# An antibody Fv against an XRE family regulator

The target, an XRE family transcriptional regulator from Limnoglobus roseus (possibly one domain of it): MAAEQFRVTFADKLTALRVESGLTPQQLADKTGVPLATIRRLEAGKNKRSPSWGLVVRLAAGVGVPCRVFSVCWEQEEQAGETR

The starting antibody Fv, with each chain numbered sequentially rather than by an antibody convention: VH: QVQLTESGPGLVAPSQSLSITCTVSGFSQSEIDVHWVRQPPGKGLEWLVVIFPRGKTYYNSALKSRLSISKDNSKSQVFLKMNSLQTDDTAMYYCARDHKFDYWGQGTTLTVSS VL: DIELTQSPATLSVTPGDSVSLSCRASQSIDDYLHWYQQKSHESPRLLIKYADRLASGIPSRFSGSGSGTDFTLSINSVETEDFGMYFCQQSYIAPYTFGGGTKLEIK

Predicted starting complex, target first:
Amino acid sequence: MAAEQFRVTFADKLTALRVESGLTPQQLADKTGVPLATIRRLEAGKNKRSPSWGLVVRLAAGVGVPCRVFSVCWEQEEQAGETR
Amino acid sequence: QVQLTESGPGLVAPSQSLSITCTVSGFSQSEIDVHWVRQPPGKGLEWLVVIFPRGKTYYNSALKSRLSISKDNSKSQVFLKMNSLQTDDTAMYYCARDHKFDYWGQGTTLTVSS
Amino acid sequence: DIELTQSPATLSVTPGDSVSLSCRASQSIDDYLHWYQQKSHESPRLLIKYADRLASGIPSRFSGSGSGTDFTLSINSVETEDFGMYFCQQSYIAPYTFGGGTKLEIK
């Protein structure tokens, strides 16, 4: 049986964790020192590059989770480019 | 494919309790939030409740005292319970996923009638 | 709770017309505003996410704009399949809320 591959984007994960924590985007920005515009772009999926580790650490702390909670978002490596 | 499917009793008498089930496939409710939304006949959409992956819930403020939500991840099911039903609870009940409701079930009709 | 007010309640148009639908929030929701179409006897369908981003599979005659409290859904050259209900919804903070809807109907 073929395994189904679930896609959980960083944008959707961050949004879910923030709302689950009862925070508006502005409140998360205030709590983390991350600019509001950055949080808005990340949650809307408008960033073309993966966020830096430093940014992930600050956001994870802001929503009260270990950084590893976001690691599932990076399992989507390019299917090509690996020899295996 | 992502699918959500609602199932419920169809017809319930006033003052009774509703229990309806959303069965999900193509994604895991341990990773994505699931919502209930209702629509009375000829009326607009009314958000009811969400359950998040770690179990946190938020409820429609006006209905909070009558609603509860739970889930069974091993069965891929989310449950809505509503107490003290009245005729104006008659509606189509939908489950949907994620904060932007990118996927909806087909809905299940609840009629509250004597 | 954040209230969303849609106007007009009903919009009567001839196919080929261009139209705009309004959604106003009771407080700033930044760009956390989504638009849905619902045709008779169907589930709602996501049209626009985050105020201005077209959802997958949605025709380019649909567009969205706005930020903060005032939002607009635009339909350039309405087609007969576009008639139905349109709803806005905010995801800025729980509890989530919907607007009351705008009915787009044939004149």

The site had two adjoining parts. The heavy-chain loops faced a target helix presenting acidic D12 and E20 with nonpolar A16 and V19 between them. The light-chain loops covered the stretch from R18 to P25 and a patch comprising R40, E43, A44 and K46.

All structures and binding effects described here were computed, and none was measured. Each step was compared with the parent sequence, meaning the best design up to that point. Binder residues are labelled heavy-chain or light-chain, and their partners belong to the target.

## The aromatic contacts and the light-chain loops

The first step combined heavy-chain F52→Y with light-chain Y32→I. The phenylalanine, in CDR-H2, had rested against target A16, V19 and E20. The tyrosine, in CDR-L1, had lain against P25 and E43 and hydrogen-bonded to the latter. Taken together, the substitutions were predicted to disfavor binding strongly, and the parent sequence was kept. The variant could not be placed reliably on the target. An added hydroxyl may have suited the nonpolar patch poorly, and isoleucine offered neither a ring nor a hydrogen bond, but the two effects could not be separated.

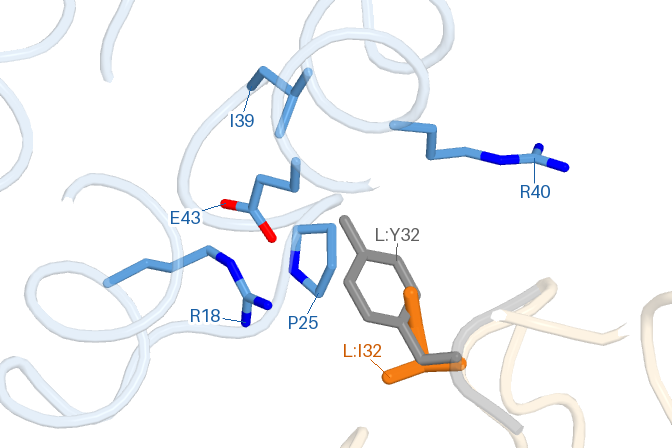
Light-chain Y32→I is overlaid on the earlier pose near target P25 and E43, with the old side chain gray, the new one orange and target residues blue. Throughout, dashed lines are the polar contacts of just the one model drawn; the text goes by what most predictions agree on, which may be fewer bonds.

Light-chain R53→V replaced a CDR-L2 arginine that had hydrogen-bonded to the backbone of target A44 and leaned on K46. The binder bearing it was predicted to hold the target about as well as the parent sequence, and it was not adopted. Valine lost the hydrogen bond and only grazed K46. The arginine's contacts probably had little net value, perhaps because they brought two positive charges together.

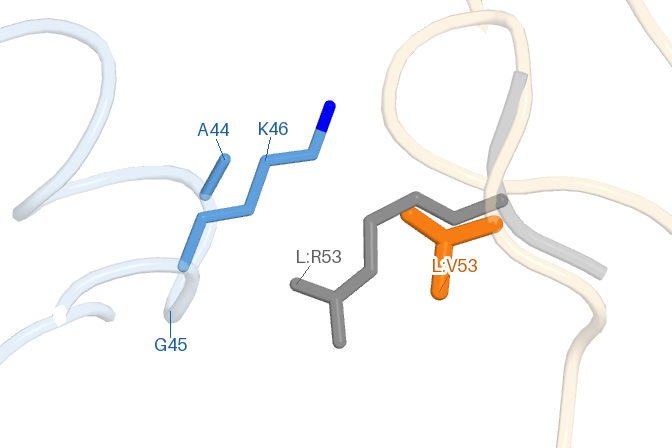
Light-chain R53→V is shown beside target A44, G45 and K46.

Light-chain Y32→D, made alone, removed the ring that met target P25 and E43. With the aspartate in place, predicted binding fell, and the tyrosine stayed. The new side chain found no lasting partner and the binder shifted. Heavy-chain H99 lost contact with D12, and light-chain Y92 lost its backbone hydrogen bond to R18. A short, negative side chain was probably a poor match for a proline and a glutamate, and the tyrosine may have helped orient the whole Fv.

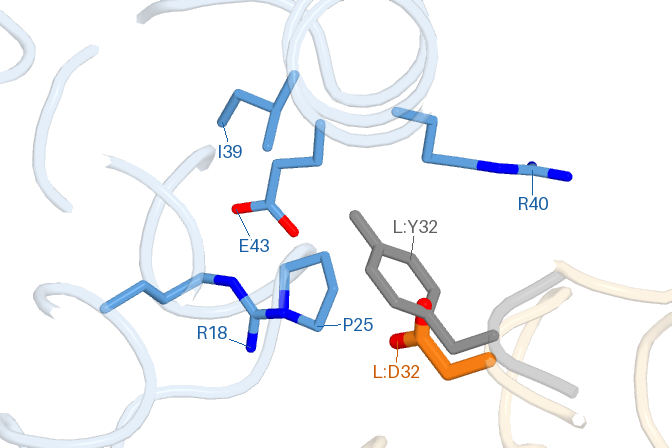
Light-chain Y32→D is shown with target R18, P25, I39, R40 and E43.

Light-chain A55→L enlarged a CDR-L2 residue that had made no consistent contact with the target. The result was improved predicted binding, and the variant became the parent sequence. Leucine did not engage the target either, so the contacts did not explain the gain. Better packing within the antibody was one possibility.

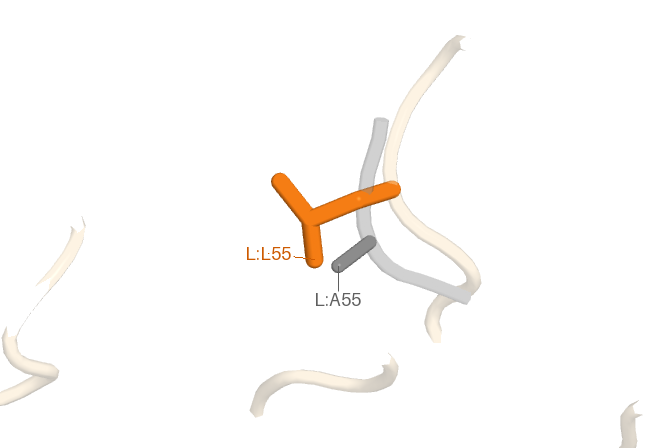
Light-chain A55→L is shown with no target residue near enough to be drawn.

Light-chain D31→I replaced a CDR-L1 aspartate that had formed a salt bridge with target R40. Taken on its own, it appeared to disfavor binding strongly in the prediction, and it was discarded. No dependable model of the complex emerged. The likely cause was the loss of a complementary charge, since a hydrocarbon side chain cannot pair with an arginine's positive tip.

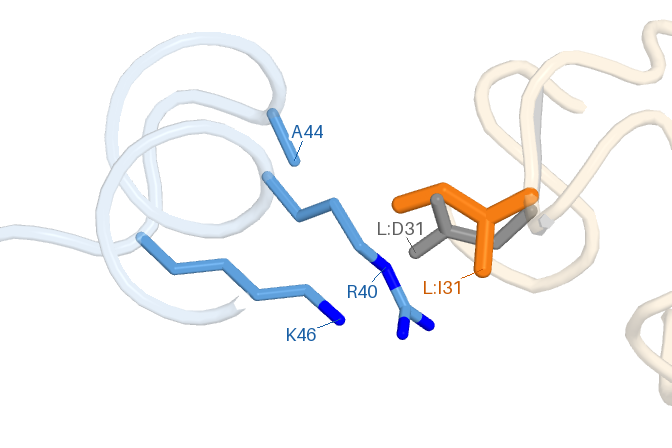
Light-chain D31→I is overlaid on the earlier pose near target R40, A44 and K46.

## The heavy-chain loops and the helix bearing D12

The next step paired heavy-chain F52→I with light-chain D52→G. The phenylalanine had covered target A16, V19 and E20, whereas the CDR-L2 aspartate by then only brushed K46. The binder bearing both was predicted to hold far more weakly than the parent sequence, which was retained. Its position on the target was uncertain. Branched isoleucine may have failed to reproduce the flat face of the ring, although glycine could also have loosened the light-chain loop.

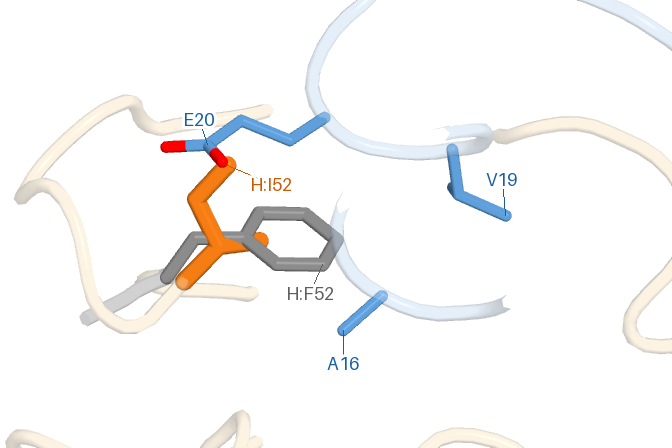
Heavy-chain F52→I is overlaid on the earlier pose near target A16, V19 and E20.

Heavy-chain H99→Y was tested with light-chain Y32→M. The histidine, in CDR-H3, had sat against target D12 and T15, and the tyrosine against P25 and E43. With both substitutions in place, predicted binding fell steeply, and neither was kept. The modelling gave no trustworthy arrangement of the complex. Methionine could not replace the hydrogen bond to E43, and a larger ring in CDR-H3 might have crowded the helix, but the share of each remained unknown.

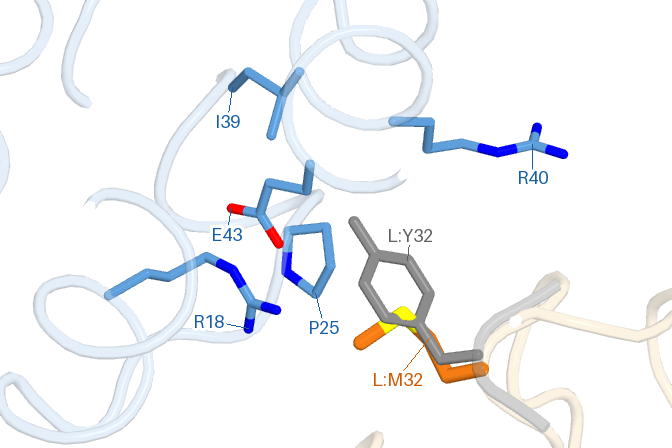
Light-chain Y32→M is overlaid on the earlier pose near target P25 and E43.

Heavy-chain D33→L and D98→Q removed two acidic side chains. The first, in CDR-H1, had made marginal contact with target A16, and the second, in CDR-H3, had stood close to the like charge of D12. The outcome was improved predicted binding, and both entered the parent sequence. Leucine settled against A16, while glutamine lay against D12 and hydrogen-bonded to it. Heavy-chain H99 also gained contact with A16 and hydrogen bonds to the backbone of D12 and A16. Matching a nonpolar surface and relieving charge repulsion were both plausible benefits, so the credit belonged to the pair.

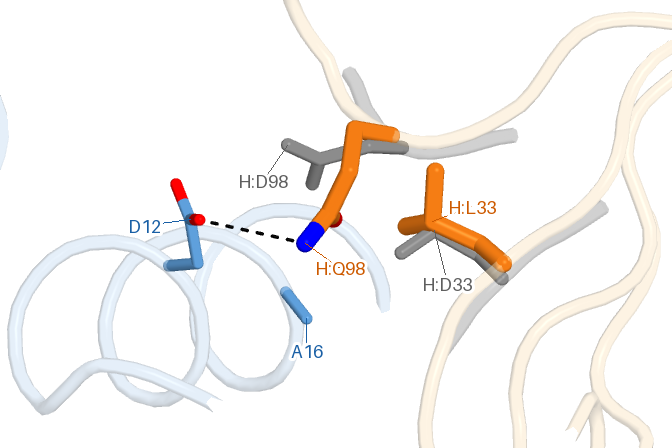
Heavy-chain D98→Q and D33→L are shown with target D12 and A16.

Heavy-chain K100→T replaced the CDR-H3 lysine that had formed a salt bridge with target D12. Taken on its own, it appeared to favor binding in the prediction, and it was carried forward. Threonine made no regular contact with the target, so the contacts did not account for the improvement. A salt bridge must repay the cost of stripping water from its charges, and this one may have offered little with heavy-chain Q98 already engaging D12.

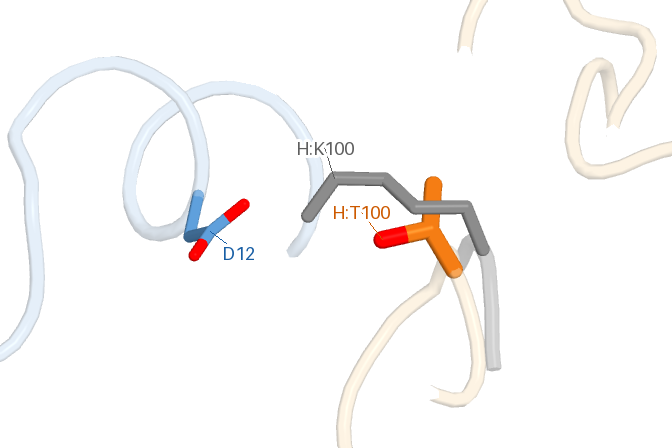
Heavy-chain K100→T is shown near target D12.

## The contacts around R40 and E20

Light-chain D31→I was then tested in the updated parent sequence, where the aspartate formed salt bridges with both target R40 and K46. The binder bearing it was predicted to hold far more weakly, and the aspartate was kept. Isoleucine lay against R40, and neighboring light-chain D30 took up a salt bridge with that arginine, but this did not make up the loss. Similar results in two backgrounds suggested that the basic patch needed a negative charge at this particular position.

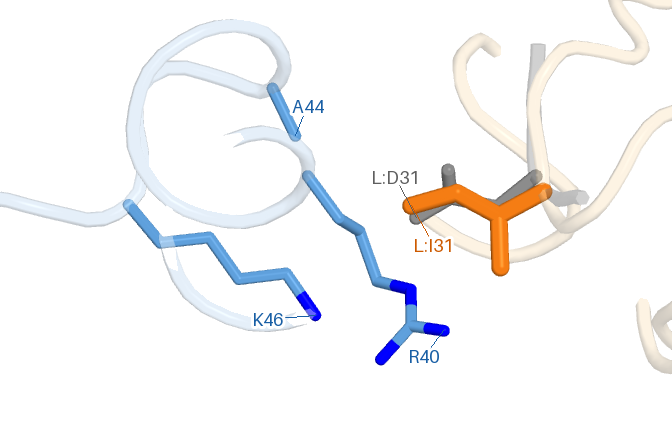
Light-chain D31→I is shown with target R40, A44 and K46.

Heavy-chain F52→S and R54→Y altered CDR-H2 together. The phenylalanine had spanned target A16, V19 and E20, and the arginine had formed a salt bridge with E20. With the pair in place, predicted binding dropped sharply, and the parent sequence stood. The variant's binding mode could not be established with confidence. Serine was probably too small and polar to cover the helix, while tyrosine supplied no charge for E20.

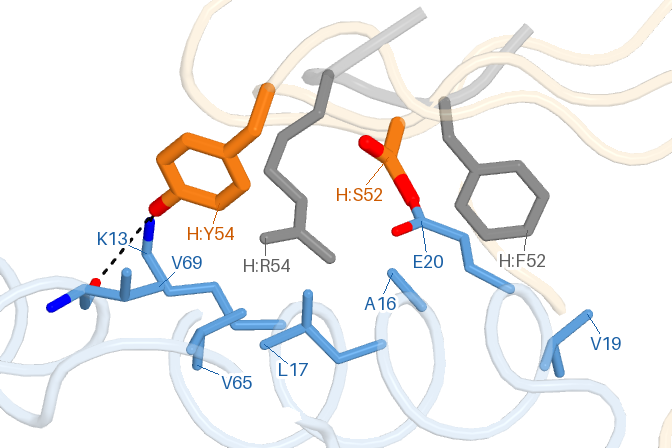
Heavy-chain R54→Y and F52→S are shown with nearby target residues, including A16, L17, V19 and E20.

Heavy-chain Y58→Q replaced a CDR-H2 tyrosine that had rested on target E20 and hydrogen-bonded to the backbone of V19 and E20. The result was much poorer predicted binding, and the substitution was dropped. Glutamine scarcely reached V19. Heavy-chain H99 gained contact with V19, but heavy-chain F52 lost A16 and heavy-chain Q98 lost its hold on D12. Although glutamine can form hydrogen bonds, it apparently lacked the reach and rigidity that let the tyrosine secure the end of the helix.

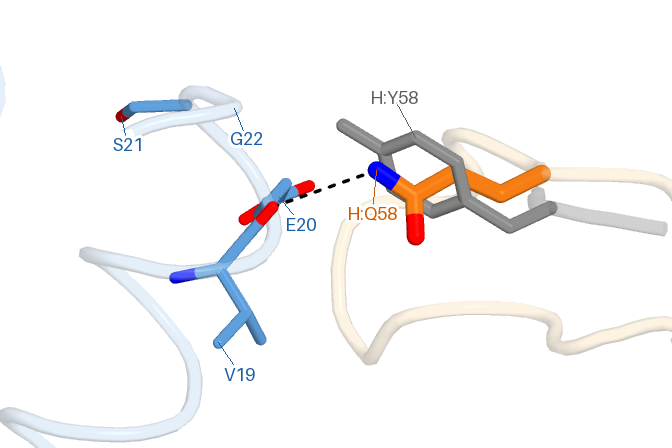
Heavy-chain Y58→Q is shown beside target V19, E20, S21 and G22.

Heavy-chain R54→Y, now made singly, replaced the arginine paired with target E20. Taken on its own, it was predicted to disfavor binding, and the arginine remained. Tyrosine lay against L17 and E20, and heavy-chain K56 gained a backbone hydrogen bond to E20, yet these contacts seemed to be worth less than the salt bridge. The loss was milder than when heavy-chain F52→S accompanied it, suggesting that the serine had done additional harm.

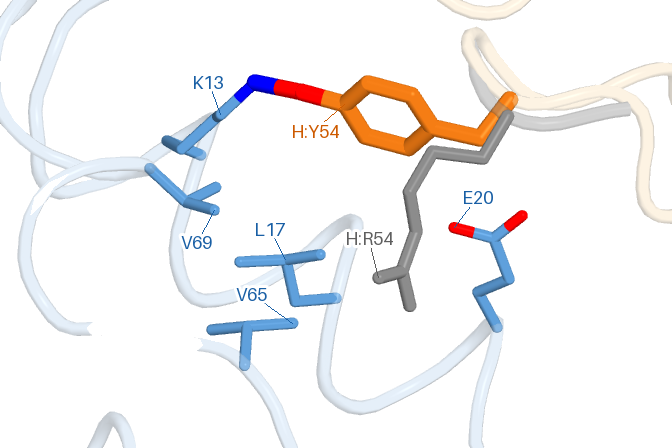
Heavy-chain R54→Y is shown with nearby target residues, including L17 and E20.

## The neighboring charges of K13 and D12

Heavy-chain E31→D was combined with heavy-chain P53→D. The CDR-H1 glutamate by then formed a salt bridge with target K13, while the CDR-H2 proline had no persistent partner. The binder bearing both was predicted to hold about as well as the parent sequence, which was left unchanged. Both aspartates paired with K13, and heavy-chain R54 gained hydrogen bonds involving backbone atoms with E20 and V63. However, heavy-chain L33 lost contact with A16, and heavy-chain Q98 lost its hydrogen bond to D12. The gains and losses probably cancelled.

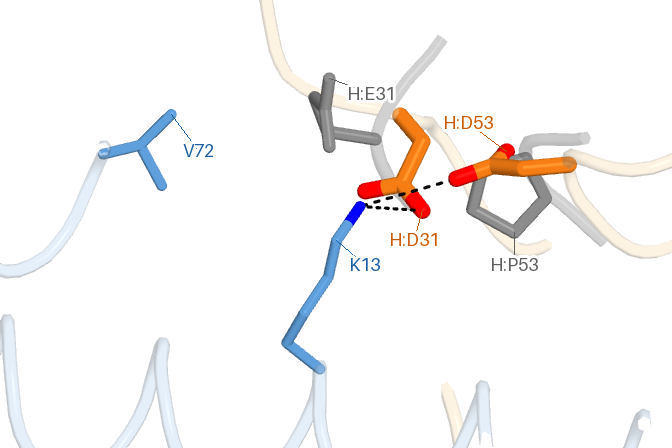
Heavy-chain E31→D and P53→D are shown with target K13 and V72.

Heavy-chain Q98→L replaced the glutamine that had lain against target D12 and hydrogen-bonded to it. With leucine in place, predicted binding fell steeply, and the glutamine was retained. Leucine made only glancing contact with D12, and a new contact between light-chain I93 and target L23 did not compensate. Of the residues seen here, aspartate brought a like charge and leucine no polar group, so glutamine's neutral amide was probably the best partner for the carboxylate.

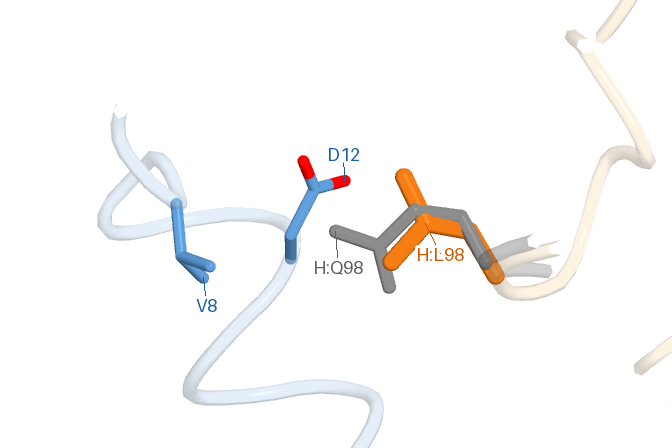
Heavy-chain Q98→L is shown near target V8 and D12.

## The assembled interface

The best design overall carried light-chain A55→L and heavy-chain D33→L, D98→Q and K100→T. It was predicted to bind far better than the starting antibody, and its interface was modelled with confidence.

Its sequence was: VH: QVQLTESGPGLVAPSQSLSITCTVSGFSQSEILVHWVRQPPGKGLEWLVVIFPRGKTYYNSALKSRLSISKDNSKSQVFLKMNSLQTDDTAMYYCARQHTFDYWGQGTTLTVSS VL: DIELTQSPATLSVTPGDSVSLSCRASQSIDDYLHWYQQKSHESPRLLIKYADRLLSGIPSRFSGSGSGTDFTLSINSVETEDFGMYFCQQSYIAPYTFGGGTKLEIK

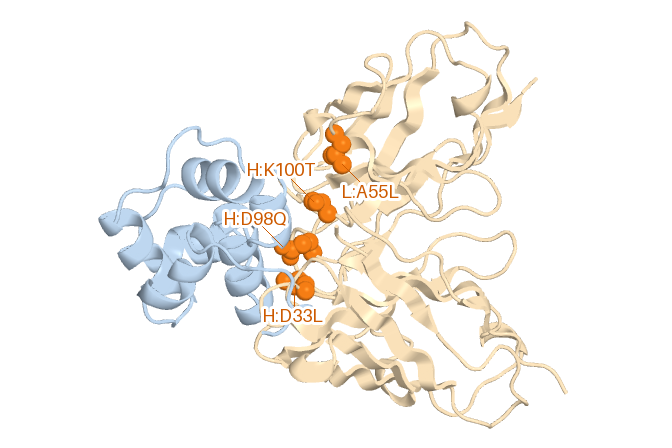
The whole final complex is shown with the target pale blue, the binder pale orange and the side chains that differ from the start as orange spheres.

Along the target helix, the predictions favored a neutral hydrogen-bonding side chain, heavy-chain Q98, at D12, together with nonpolar heavy-chain L33 at A16. At E20 they favored the positive charge of heavy-chain R54 and the ring and hydroxyl of heavy-chain Y58. Heavy-chain F52 and H99 also lay on this helix and seemed worth preserving, although they were changed only alongside other residues.

On the other part of the site, the predictions favored acidic light-chain D31 against R40 and K46, and aromatic light-chain Y32 across P25 and E43. Light-chain position 53 tolerated valine. Light-chain L55 and heavy-chain T100 were preferred without engaging the target, for reasons that remained unclear.

The predictions argued against replacing the interface tyrosines heavy-chain Y58 and light-chain Y32 with nonaromatic residues, or setting a purely nonpolar side chain against D12 or R40. Salt bridges had to be judged individually: those to R40, K46 and E20 appeared valuable, whereas an extra one to K13 came with no net predicted gain and the lysine paired with D12 was better replaced.